The target is a stress-response A/B barrel domain-containing protein from Eubacteriales.

Target sequence: MIRHILFWKYTDAVKAQHQEAEALKFLQNSVATMRGRIDGLLCIEIGLNLAGGDYDLIFYAELRDEQALQCFQQHPLHAAHRERCKDLVTARLCGDVRVGTN

Starting minibinder: MSEEEIEEMEIYVELFMQSFEMVMERVREVLERLRRGELSEEEAAEEIERMATFLMLFFRAFVSDIRRVLRRAREEEEKSS

Computed backbone of the complex, before any changes:
Amino acid sequence: MIRHILFWKYTDAVKAQHQEAEALKFLQNSVATMRGRIDGLLCIEIGLNLAGGDYDLIFYAELRDEQALQCFQQHPLHAAHRERCKDLVTARLCGDVRVGTN
Amino acid sequence: MSEEEIEEMEIYVELFMQSFEMVMERVREVLERLRRGELSEEEAAEEIERMATFLMLFFRAFVSDIRRVLRRAREEEEKSS
Repeated sequence: MIRHILFWKYTDAVKAQHQEAEALKFLQNSVATMRGRIDGLLCIEIGLNLAGGDYDLIFYAELRDEQALQCFQQHPLHAAHRERCKDLVTARLCGDVRVGTN
Repeated sequence: MSEEEIEEMEIYVELFMQSFEMVMERVREVLERLRRGELSEEEAAEEIERMATFLMLFFRAFVSDIRRVLRRAREEEEKSS
């Protein structure tokens, strides 16, 4: 199993307009378009970074294996989500870790 | 055009509808606060302008999503002929 973890900051535009809550809800709804619709995608969420620090949001997904991760990253629903992210979040930091049994 | 492409576009329609409802609920809250005297007319106008800006983002995202599916379907038909 692969844990696919991203950290994001809100864009300056979102912060300047005080639209963080609306942006997060929209991104959560966008993530929901993928939930249950991509083979090998076991769970998917986005939420506030409760620890604080340099990043505002955490995206978390679990993929069955590395092939499922590649298919997820190339999936049309994921591409649509990434496009929605361009105006709302920035400073992408990504980590992937293998956990559990093969 | 395949059924899978139509279903994909239906997902994007549902996302837009959810987003539109979210914004309209916020606008109703602003109008209710204005009715109760909890906001000035200027404050209410500013909030509604913020919401309108966000709707334009949602609508552009929706149009982009639909165009991408339709372009993909057209390219597949051209390769098949």

All structures and outcomes here are computed rather than measured, so real binding may differ.

## Candidate 1

With E8L, S19I and L57N, the binder comes out far behind the starting design in the prediction. Originally, S19 rests against target F26 and L57 against target D87, while E8 only grazes the target. The mutant cannot be placed reliably, so its contacts offer no explanation.

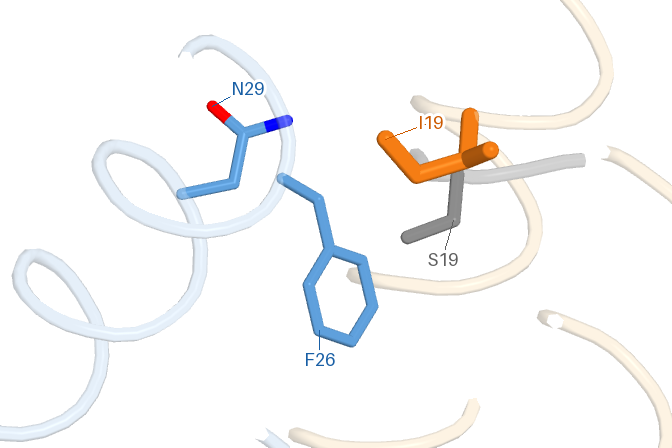
S19I near target F26 and N29, with the old side chain gray, the new one orange and target residues blue. Here and below, any dashes link polar atoms that lie close in one sampled model; some don't hold up in repeat predictions, and the text doesn't count them.

## Candidate 2

Y12H and L15H are predicted to diminish binding. Binder H12 only brushes target L77 and A80, where tyrosine sits snugly. H15 keeps leucine's neighbours, target F26, N29, S30, T33 and R84, but histidine may be too polar for this site.

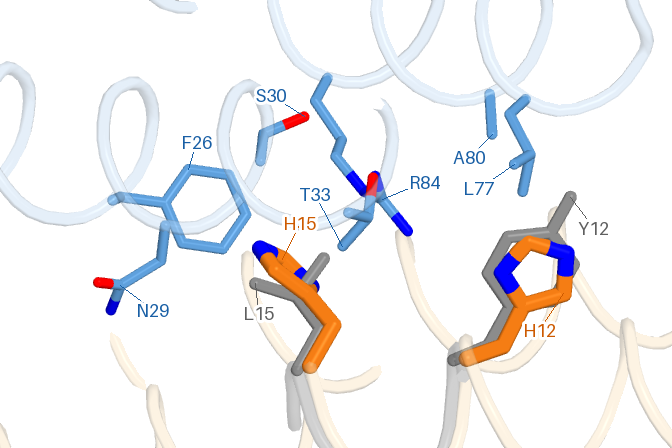
L15H and Y12H with target F26, T33, L77, A80 and R84.

## Candidate 3

Combining E8Q, F54G and R68K greatly reduces predicted binding, and no dependable pose emerges. Glycine removes the binder ring lying against target Q19, E22, A23 and L88 and tends to destabilize helices, making F54G the likeliest cause.

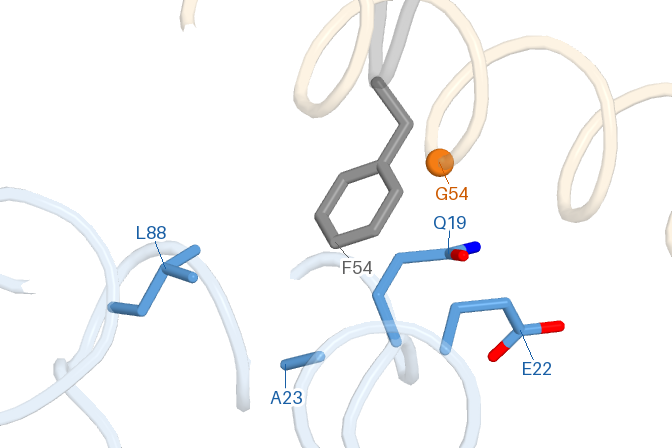
F54G beside target Q19, E22, A23 and L88.

## Candidate 4

The candidate carrying E8K, F54Y and R68Q underperforms in silico. The binder docks differently: Y54 leaves phenylalanine's site for target P76, and position 68 loses target A80. Which mutation drives the shift is unclear.

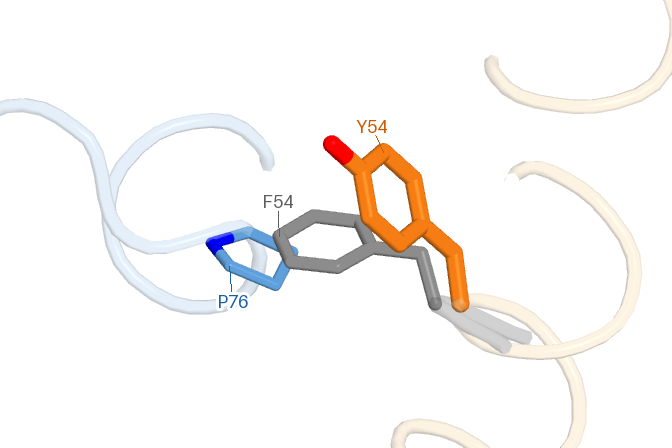
F54Y near target P76, with the old binder laid onto the new pose.

## Candidate 5

E8W, R50Y and R72F together come out behind in the prediction. Binder W8 settles against target P76 and L77, and F72 retains P76. However, Y50 merely leans on target Q17, giving up arginine's salt bridge to target E22 and hydrogen bonds to Q17, H18 and Q19. That loss probably outweighs the added packing.

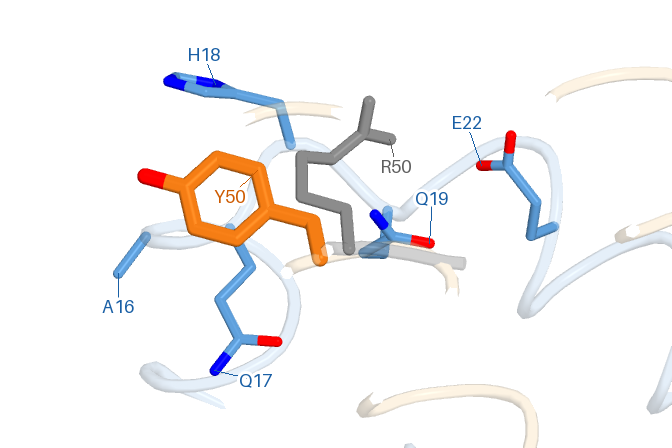
R50Y with target Q17, H18, Q19 and E22.

## Candidate 6

L15F, M22D and L57F are predicted to boost binding, and this candidate becomes the running best. Binder F15 fills leucine's site with a larger side chain, while F57 trades target D87 for F26, R84 and L88, better company for a nonpolar ring. Binder D22 and S19 both gain hydrogen bonds to target N29. Any of the three mutations may contribute.

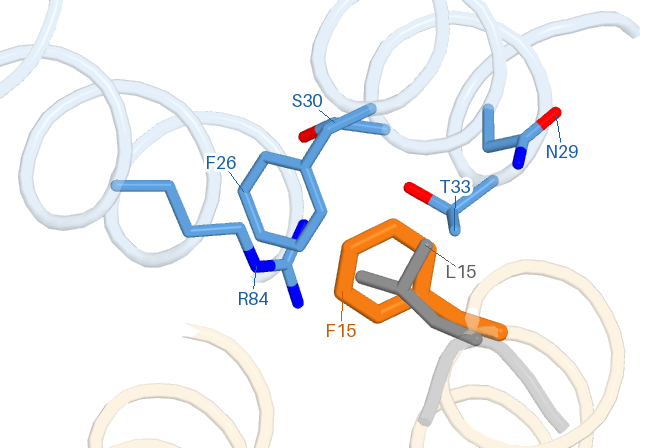
L15F among target F26, N29, S30, T33 and R84.

## Candidate 7

Predicted binding is reduced by E8N, R26K and F57V. Binder K26 lacks arginine's salt bridge to target E22, and V57 keeps target F26 and L88 but no longer reaches R84. Either loss could matter, while position 8 stays peripheral.

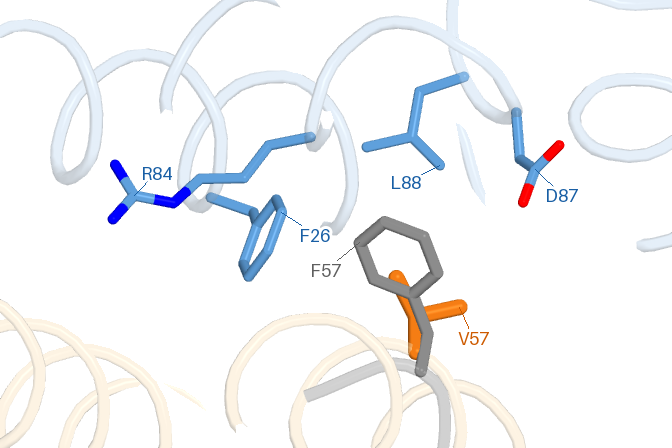
F57V near target F26, R84, D87 and L88.

## Candidate 8

With F57Q and R72Y, the design underperforms the running best in silico. Neither new side chain holds a lasting contact. Since binder R72 only skims target P76 beforehand, losing the F57 ring from target F26, R84 and L88 is probably the greater cost.

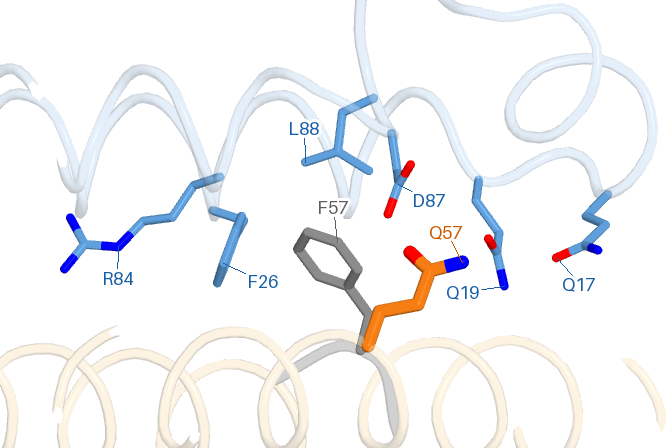
F57Q with target F26, R84, D87 and L88.

## Candidate 9

S19N and R68M come out ahead in the prediction and are carried forward. Binder N19 keeps the hydrogen bond to target N29 and adds packing against F26 and N29. M68 spreads across target A79, A80 and E83, where arginine meets only A80. The gain plausibly reflects a closer fit on both binder helices.

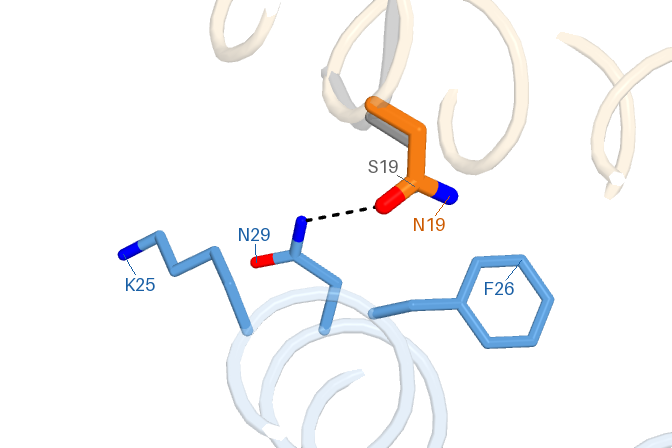
S19N beside target K25, F26 and N29.

## Candidate 10

Pairing Q18E with F57L is predicted to diminish binding. Binder E18 closes on target N29, and L57 retains target F26 and L88. Elsewhere, binder R50, T53 and F54 lose contacts with target H18, Q19 and L88, respectively. The smaller leucine may subtly change how the second helix sits.

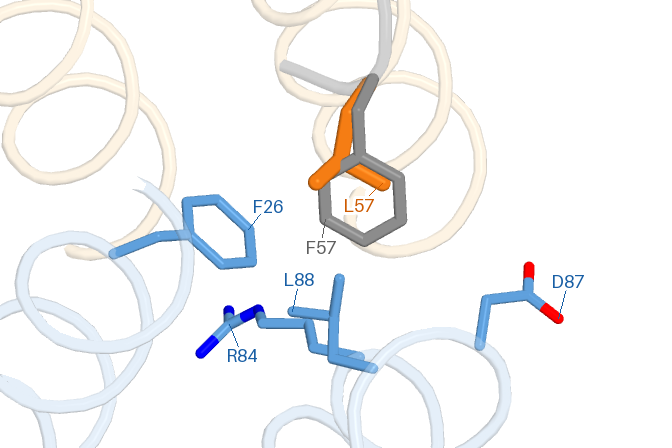
F57L near target F26, R84, D87 and L88.

## Candidate 11

Q18E, this time with F58I, outperforms in silico, and both mutations join the running best. Binder E18 again meets target N29, I58 stays on target F26, and D22 gains a salt bridge to target K25. The shared Q18E points to F57L as the liability in candidate 10, though F58I could instead supply the gain here. The same T53 and F54 contacts disappear in both candidates, so they seem dispensable.

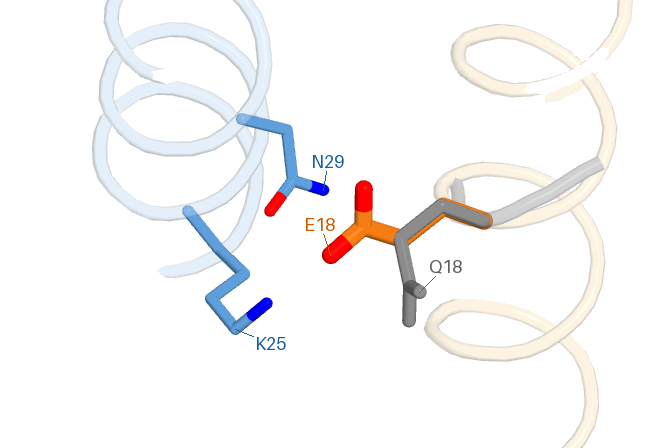
Q18E beside target K25 and N29.

## Candidate 12

After F15I and N19W, predicted binding is sharply reduced. No trustworthy pose remains to show why. Isoleucine may fill the site between target F26 and T33 poorly, while tryptophan may be too bulky where binder N19 bonds to target N29.

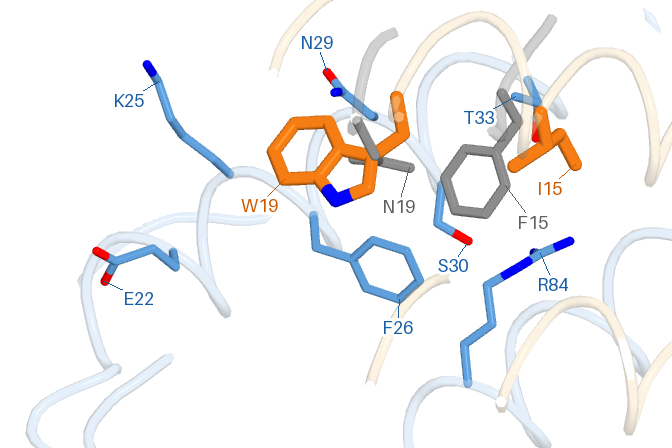
F15I and N19W with target F26, N29, S30, T33 and R84.

## Candidate 13

F15L and F54Y put the design far behind in the prediction. Binder L15 loses target F26 and S30. Y54 hydrogen bonds to the backbone of target E22 but leaves Q19 and A23, and binder D22 loses its salt bridge. The new bond apparently cannot repay these losses.

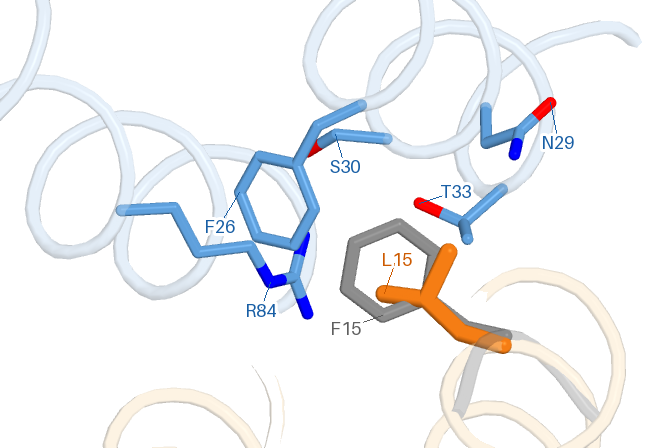
F15L among target F26, N29, S30, T33 and R84.

## Candidate 14

The combination of I11V, F15Y and D65N underperforms in silico. Binder V11 falls short of target L77, and N65 replaces the salt bridge to target R84 with hydrogen bonds and packing at A80 and R84. Y15 adds a bond to the backbone of target F26. Lost charge pairing, thinner packing or the cost of burying a hydroxyl could each be responsible.

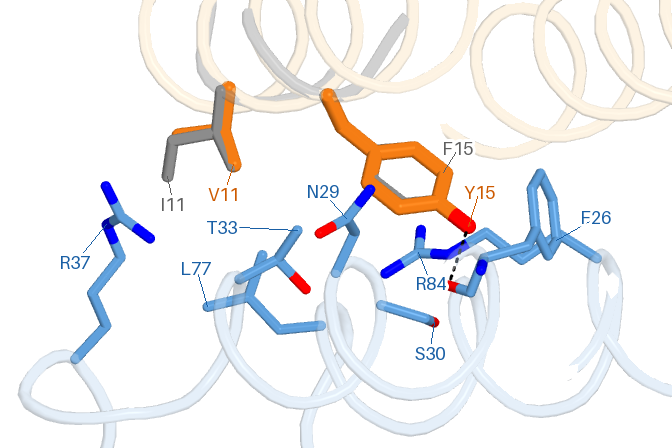
F15Y and I11V with target F26, T33, R37, L77 and R84.

## Candidate 15

N19Q, M51Q and R72N in the binder reduce predicted binding. Position 19 keeps its contacts, but N72 lets go of target P76. Binder Q51 hydrogen bonds to target E22, which loses its salt bridge with binder R26 and lies near binder E47, possibly causing repulsion.

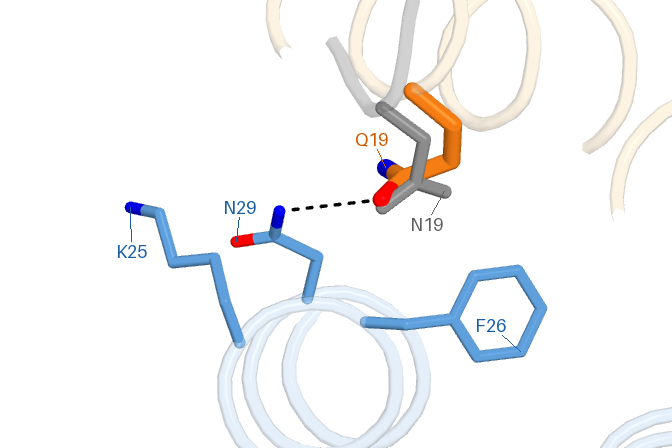
N19Q beside target K25, F26 and N29.

## Candidate 16

F54Y with A61Y is predicted to diminish binding greatly. Binder Y54 again bonds to the backbone of target E22 and leaves Q19 and A23, while Y61 reaches target R84 and D87. On the first helix, binder E18, D22 and R26 all lose contacts, suggesting that the added bulk disturbs its seating.

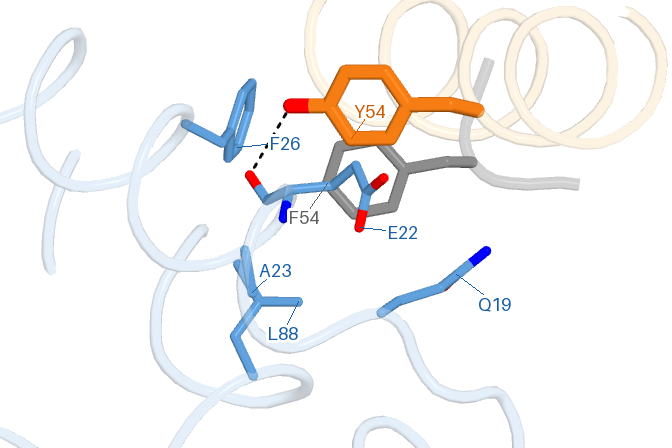
F54Y with target Q19, E22, A23, F26 and L88.

## Candidate 17

R26H and R72K leave predicted binding essentially unchanged, and the running best stands. Binder H26 gives up the salt bridge to target E22, and K72 only skims target P76. Neither contact seems essential, which makes F57V the stronger suspect in candidate 7.

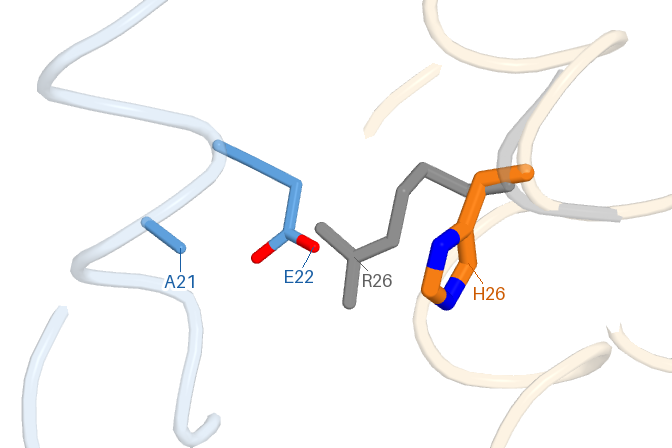
R26H near target A21 and E22.

## What the predictions favor

Candidate 11 is the overall best, far ahead of the start in the prediction and with a confidently modelled interface. It carries L15F, Q18E, S19N, M22D, L57F, F58I and R68M.

Final sequence: MSEEEIEEMEIYVEFFMENFEDVMERVREVLERLRRGELSEEEAAEEIERMATFLMFIFRAFVSDIRMVLRRAREEEEKSS

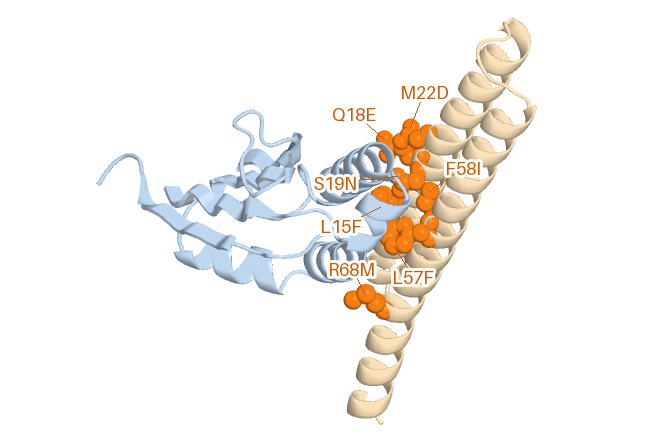
The final complex, with the target pale blue, the binder pale orange and side chains that differ from the start as orange spheres.

The predictions favor a nonpolar cluster around target F26: phenylalanines at binder positions 15, 54 and 57, supported by I58 and a small A61. Binder I11, Y12 and M68 extend the packing over the target helix bearing L77 and A80.

Around this core, they favor matched polar groups. Binder N19 and D22 hydrogen bond to target N29, acidic D22 and D65 pair with target K25 and R84, and R50 engages target E22 and the backbone of H18. Binder positions 26 and 72 appear more forgiving.

Because mutations come in groups, these individual preferences are inferred. The predictions argue against smaller or more polar replacements for the three phenylalanines, especially tyrosine at 54, and against bulky residues at 19 or 61. They also disfavor gaining hydrogen bonds at the expense of existing packing and charge pairs.